# Fitting a nanobody to a phage head-tail adaptor

We begin with a nanobody whose CDR3 loop lies along a strand of its target, the phage head-tail adaptor from Clostridium perfringens. Every structure and binding effect we discuss is inferred by computation rather than measured.

Our target: MKINPRELRYTIEIKRLVKADSSLKDDEYKVIRKCKAKVKMLGGNEFIKADAVNLKQTANFIIRRSKQYTPQNTDIIIFRGKQFNIDYINELPDIGDYIELRGVII

Our starting binder: QVQLVESGGGLVQAGGSLRLSCAASGSVSSIWEAGWYRQAPGKQRELVAAISSPGSTNYADSVKGRFTISRGNAKNTVYLQMNSLSVEDTAVYYCAAEVMLLTDDPDDLIFERYWGQGTQVTVSS

This is the structural model for those sequences.
Amino acid sequence: MKINPRELRYTIEIKRLVKADSSLKDDEYKVIRKCKAKVKMLGGNEFIKADAVNLKQTANFIIRRSKQYTPQNTDIIIFRGKQFNIDYINELPDIGDYIELRGVII
Amino acid sequence: QVQLVESGGGLVQAGGSLRLSCAASGSVSSIWEAGWYRQAPGKQRELVAAISSPGSTNYADSVKGRFTISRGNAKNTVYLQMNSLSVEDTAVYYCAAEVMLLTDDPDDLIFERYWGQGTQVTVSS
């Protein structure tokens, strides 16, 4: 897979659950990374005939690898105000310094 | 490599004032969001004051009107001004912050949460 760096032009946020720091607070998702991404919206969920309320939009996100960020399946992606659960992480070294994340809208 | 260092604690008479400082050091771009917490002996740690990235503040009811959280001129520092102190304010005070790390790409912002070591505040009657 060949990645053109100029295609990483959309901004996303990645959030991670942070354990409560006092007994009077709930655990909270905090932004741990804000970066440029290549985003491809996947339209296949529009054709699922199970239930309109359960129709889920998916997206593919490609971001630069950083030694300061290790992706976790429990991370959440925010793109254009929508939240996506990560259901697939691809960190193949042979695609250069990039990470592929597939997200499903919450 | 990144550390939060509190200062400004000590012994003070009831009715007095103290100013706590929290400074981030190491590979830091800025303090993004921060809070001051305190823990008295035998009690659970509680949030005292918080400041968000756009600058909104939030305070525990027990300190409203007496304590003020603020940012320093340097982006790596936050303060807690504590006025009208009473014996009930005696505790170890901790700074916790989401720190924006230095990176080699200004479009790649990475945040990590750190805690300081704590500074003792003791209010005598």

Numbering runs sequentially along each chain, not by an antibody scheme. The binder's Leu109 and Phe111 pair, backbone to backbone, with the target's Lys34 and Ile32. Around them, the binder's Glu33 and Glu98 form salt bridges to target Lys30, and its Asp108 to target Arg33. The nanobody's Tyr37, Arg113 and Trp115 meet Asp21 in a target loop.

We compare each design with the current lead, the best so far. All substitutions are in the binder.

## 1. E98Q

Glu98, in CDR3, rests against target Lys30 and pairs with its charge. Judged against the starting design, the E98Q variant's predicted hold on the target is far firmer.

Gln98 gives up the salt bridge but stays against Lys30 and hydrogen-bonds to the backbone of target Val31. The binder's Leu47 also meets target Lys25. An amide can donate a hydrogen bond where a carboxylate cannot, which may suit a position beside the target's backbone. This becomes the current lead.

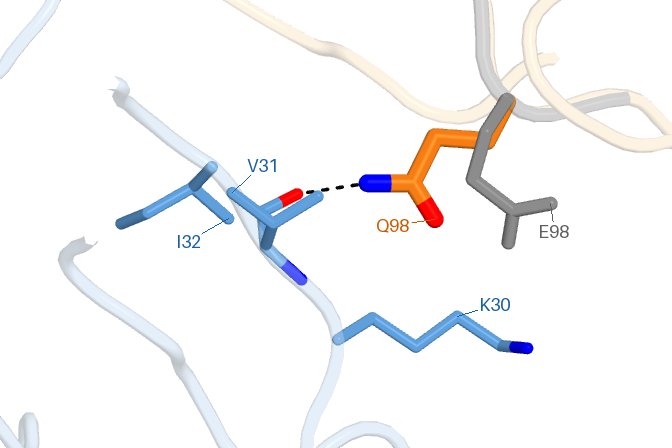
E98Q, with the old side chain in gray, the new one in orange, and target Lys30, Val31 and Ile32 in blue. Only one of the repeated predictions is pictured each time, with dashes for its possible hydrogen bonds; a bond that most other predictions lack is treated as absent in the text.

## 2. E33P + L109I

Glu33, in CDR1, forms a salt bridge to target Lys30, while Leu109, in CDR3, lies against target Lys34 and bonds to its backbone. With both substitutions, predicted binding is sharply down.

No reliable binding arrangement emerges. Proline removes a charge, and isoleucine branches close to the paired backbone, but we cannot separate their effects. We keep the current lead.

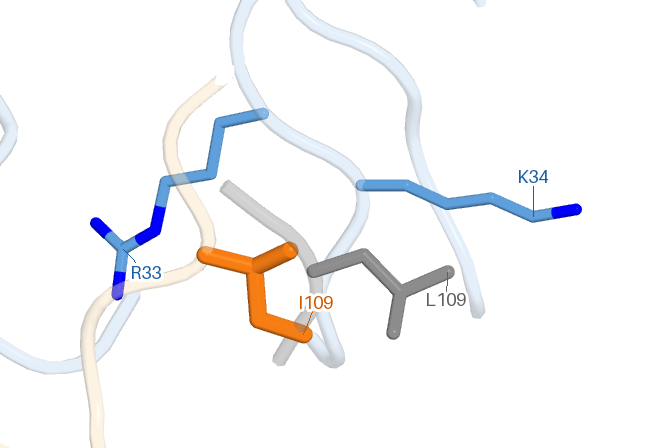
L109I near target Arg33 and Lys34, with the variant overlaid on the earlier design's pose.

## 3. E33Q

Now Glu33 changes alone, so target Lys30 faces an amide instead of an acid. Given E33Q, computed binding drops steeply.

The binder cannot be placed with confidence. Glutamine is nearly the same size, so the lost charge is the likely cause. Notice that the very exchange that helps at position 98 hurts here, beside the same lysine. Glu33 stays.

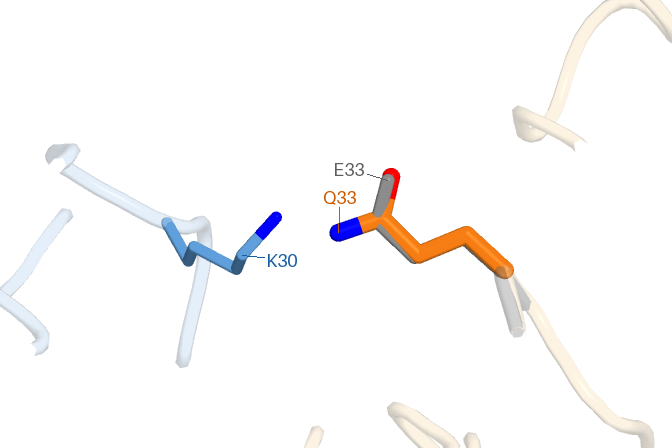
E33Q beside target Lys30, superimposed on the earlier design's pose.

## 4. D108F

Asp108, in CDR3, pairs with target Arg33. Putting phenylalanine there is predicted to weaken binding greatly.

We have no trustworthy complex to inspect, but a neutral ring cannot replace a salt bridge, and its bulk may be hard to accommodate. The current lead stands.

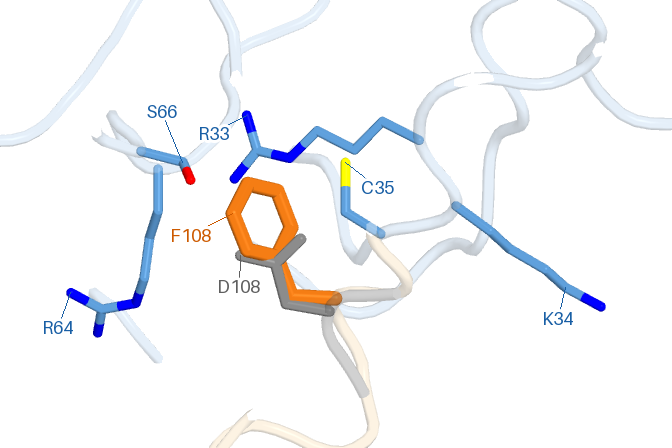
D108F placed on the earlier design's pose, near target Arg33, Lys34, Cys35, Arg64 and Ser66.

## 5. D108L + F111I

Asp108, the partner of target Arg33, changes together with Phe111, which covers target Val31, Ile32 and Arg33 and bonds to the Ile32 backbone. In this variant, the modelled interaction is much weakened.

Its position on the target is uncertain. Losing the acid fits what we just saw, though losing the broad aromatic face may also matter. Neither substitution is kept.

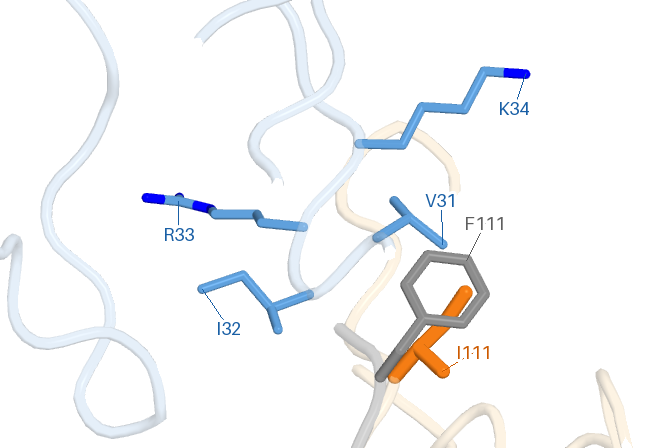
F111I along target Val31 to Lys34, overlaid on the earlier design's pose.

## 6. F111R

Here Phe111 alone changes, exchanging its ring over target Val31 to Arg33 for a long, positive side chain. After F111R, the binder is expected to bind far more loosely.

No dependable pose results. Arginine probably suits neither the nonpolar valine and isoleucine nor the target's positive charges next door. We set it aside.

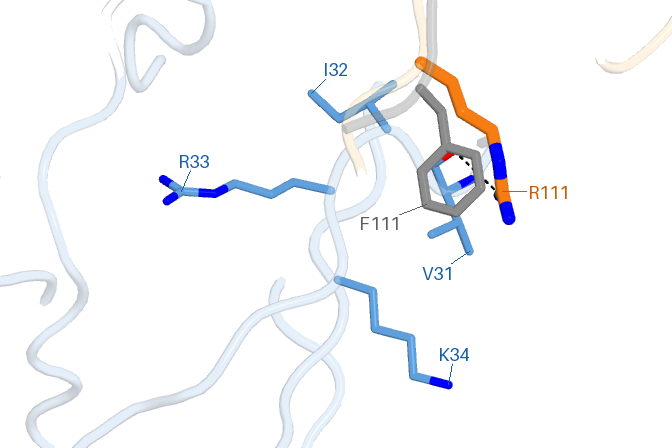
F111R with target Val31, Ile32, Arg33 and Lys34.

## 7. L101D + L109F

Both leucines belong to CDR3: Leu101 leans on target Gln68, and Leu109 on target Lys34. Judged against the current lead, this variant's predicted hold is far looser.

Asp101 finds no lasting partner, whereas Phe109 keeps both the packing and the backbone bond to Lys34. Elsewhere, the binder's Asp108 and Phe111 gain contact with target Cys35 and Lys34, respectively, and its Glu33 comes near target Glu28. That repulsion and the lost Gln68 contact may contribute, but neither substitution is isolated. The current lead remains.

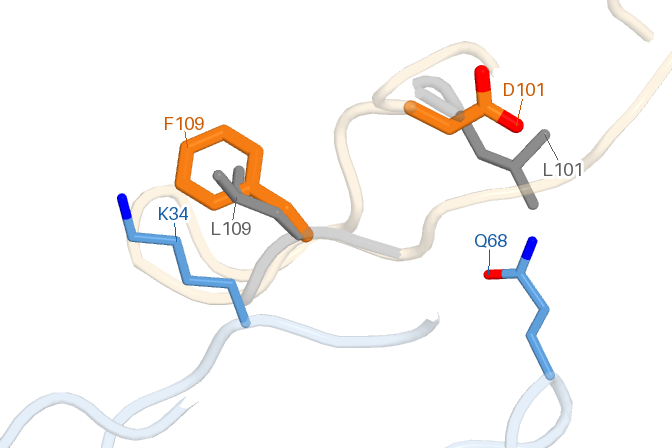
L101D + L109F with target Gln68 and Lys34.

## 8. F111Y + E112K

Phe111 lies across target Val31 to Arg33, while its CDR3 neighbour Glu112 only grazes target Gln68. With this pair on the binder, predicted binding is up.

Tyr111 preserves the ring's contacts and the backbone bond. Lys112 now settles against Gln68 and hydrogen-bonds to it. That added contact is a plausible explanation, although the substitutions arrive together. Both join E98Q in the current lead.

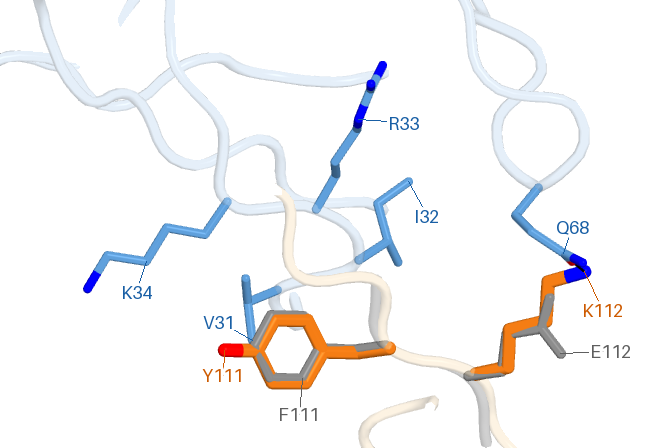
F111Y + E112K beside target Val31 to Lys34 and Gln68.

## 9. Q98N + L109E

Gln98 touches target Lys30 and bonds to the Val31 backbone, and Leu109 runs alongside target Lys34. Given these substitutions, computed binding drops.

Asn98 loses the hydrogen bond and scarcely reaches Lys30. Glu109 retains the contacts with Lys34, while the binder's Tyr111 slips off target Arg33. Asparagine is one carbon shorter than glutamine, so insufficient reach is a reasonable suspicion. We carry neither forward.

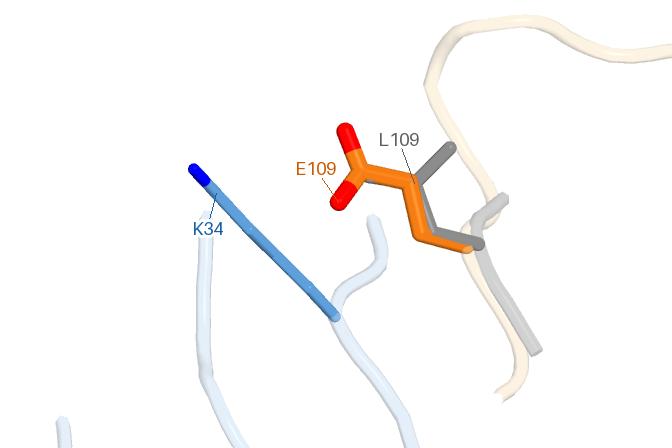
L109E next to target Lys34.

## 10. L109E + Y111F

Leu109, against target Lys34, again becomes glutamate, and Tyr111, over target Val31 to Arg33, returns to phenylalanine. Together they leave predicted binding about as it is.

Both backbone bonds survive. Glu109 no longer packs against Lys34, and the ring at 111 touches Lys34 instead of Arg33. Unless the effects cancel, both substitutions are tolerated. That points toward Q98N for the loss in design 9 and E112K for the gain in design 8. The current lead is unchanged.

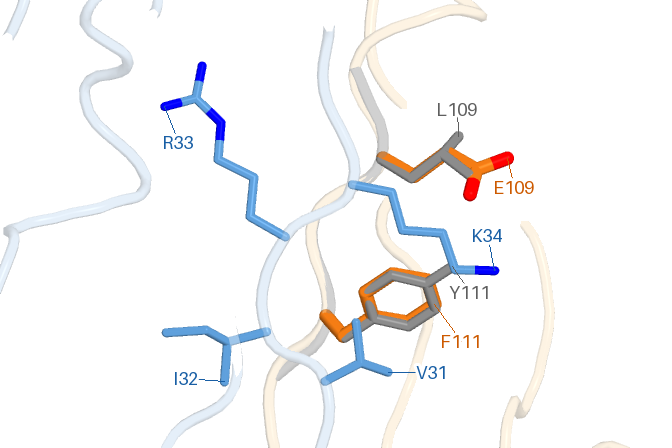
L109E + Y111F along target Val31 to Lys34.

## 11. N58F + D108Y

Asn58, in CDR2, has no consistent contact with the target, while Asp108 holds the salt bridge to target Arg33. In this variant, the modelled interaction is severely weakened.

We cannot say where the binder sits. Design 4 makes the missing acid the likelier cause, though N58F may contribute. Both are dropped.

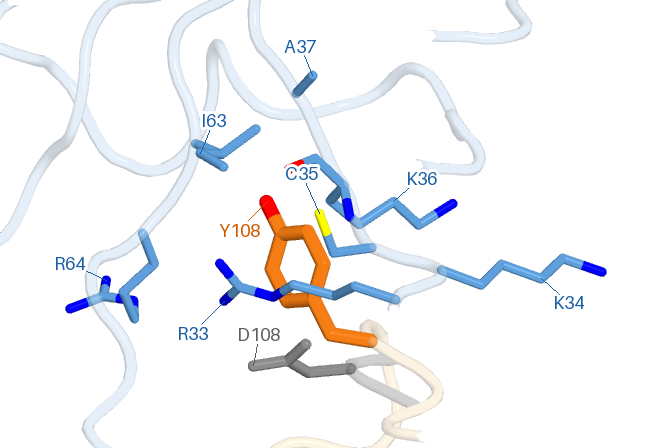
D108Y on the earlier design's pose, near target Arg33 to Ala37, Ile63 and Arg64.

## 12. D107M + Y111H

Asp107, in CDR3, rests on target Lys36, and Tyr111 spans target Val31 to Arg33. After these substitutions, the binder is expected to bind much more loosely.

The complex is too uncertain to read. Methionine removes an acid beside a lysine, and histidine offers a smaller, more polar ring, so either could be costly. We stay with the current lead.

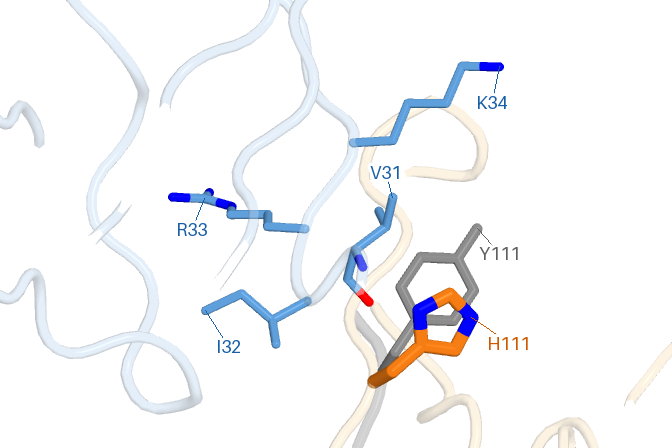
Y111H with target Val31 to Lys34.

## 13. L101Y

In the current lead, Leu101 just brushes target Gln68. With tyrosine there, the predicted hold on the target is far looser.

Yet Tyr101 does pack against Gln68, and the binder's Asp108 gains contact with target Cys35. These contacts do not explain the loss. We keep leucine.

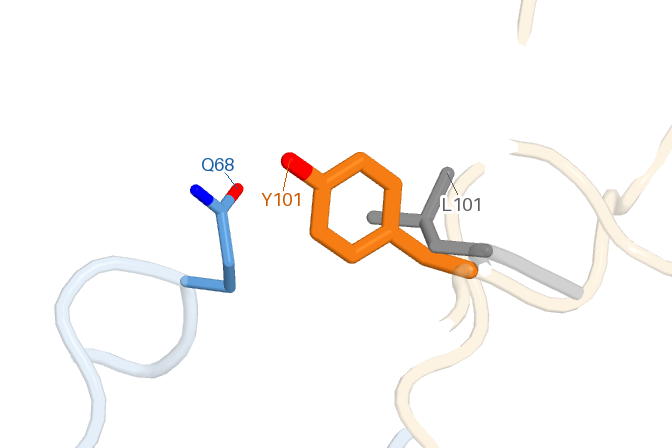
L101Y beside target Gln68.

## 14. K112P

Lys112 lies against target Gln68 and hydrogen-bonds to it. With K112P on the binder, predicted binding is down by a wide margin.

Pro112 makes no sustained contact. The binder's Tyr37 also loses its hydrogen bond to target Asp21, and its Arg113 moves away from target Lys30. Beyond giving up Gln68, proline may distort the backbone right beside the paired residue 111. Lys112 stays.

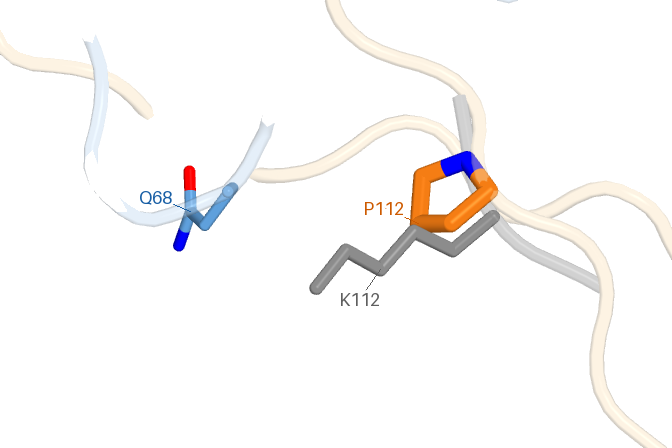
K112P with target Gln68.

## 15. D108Y + K112N

These substitutions replace Asp108, paired with target Arg33, and Lys112, bonded to target Gln68. Given both, computed binding falls sharply.

No convincing pose appears, as in every design that replaces Asp108. The lost salt bridge is again a likely cause, and we cannot tell what Asn112 adds. Neither goes forward.

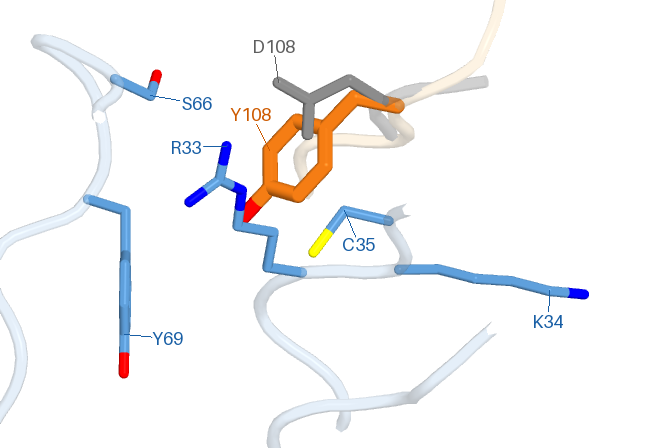
D108Y superimposed on the earlier design's pose, near target Arg33 to Cys35, Ser66 and Tyr69.

## 16. W32Y + M100I

Trp32, in CDR1, makes only glancing contact with target Val31, and Met100, in CDR3, has no regular target partner. This pair is predicted to strengthen binding.

Tyr32 now sits against Val31, while Ile100 remains without a steady contact. The binder's Gln98 stops packing against target Lys30 but keeps its bond to the Val31 backbone. The smaller ring may fit better, or isoleucine may help shape the loop, so we credit the pair. This becomes the current lead.

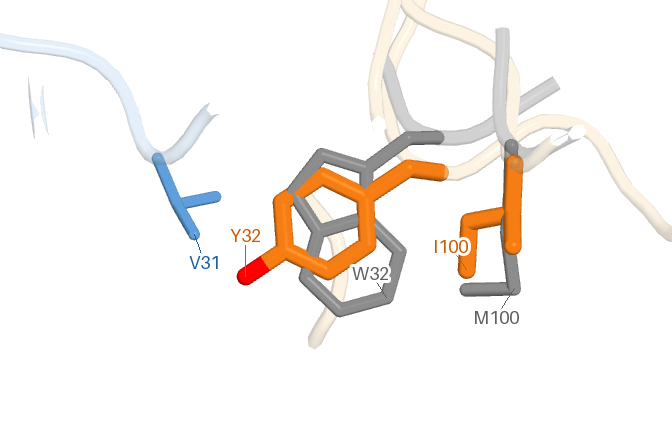
W32Y + M100I with target Val31.

## What this target wants

Design 16 is the best overall, carrying W32Y + E98Q + M100I + F111Y + E112K. Its predicted binding is far better than the starting design's, and its interface is modelled with confidence.

Its sequence: QVQLVESGGGLVQAGGSLRLSCAASGSVSSIYEAGWYRQAPGKQRELVAAISSPGSTNYADSVKGRFTISRGNAKNTVYLQMNSLSVEDTAVYYCAAQVILLTDDPDDLIYKRYWGQGTQVTVSS

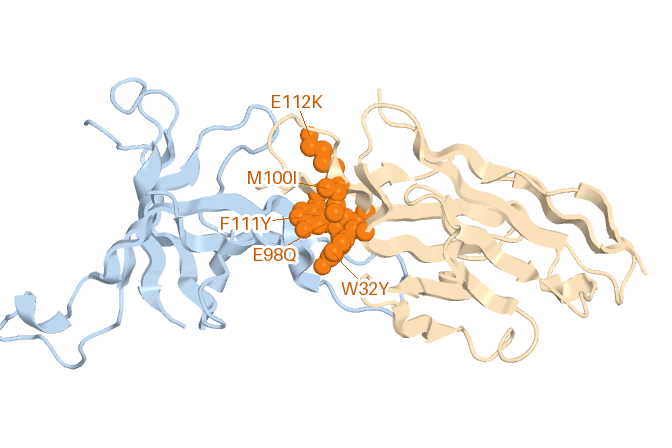
The whole final complex, with the target pale blue, the binder pale orange, and side chains that differ from the start as orange spheres.

The predictions favor a CDR3 that pairs with the target's Lys30 to Lys36 stretch through the backbone of binder positions 109 and 111. That stretch is rich in positive charge, and the favored designs answer with Glu33 for target Lys30 and Asp108 for target Arg33. At binder position 98, however, they prefer glutamine, which reaches the backbone of target Val31.

Binder position 111 does best with phenylalanine or tyrosine, while 109 appears to accept leucine or glutamate. Facing target Gln68, the predictions favor Leu101 and probably Lys112. Tyr32 and Ile100 are supported only as a pair. The binder's Tyr37, Arg113 and Trp115 still meet target Asp21, but no substitution tests them.

For predicted binding, then, avoid removing the acids at 33 and 108, or placing arginine at 111, tyrosine at 101 or proline at 112.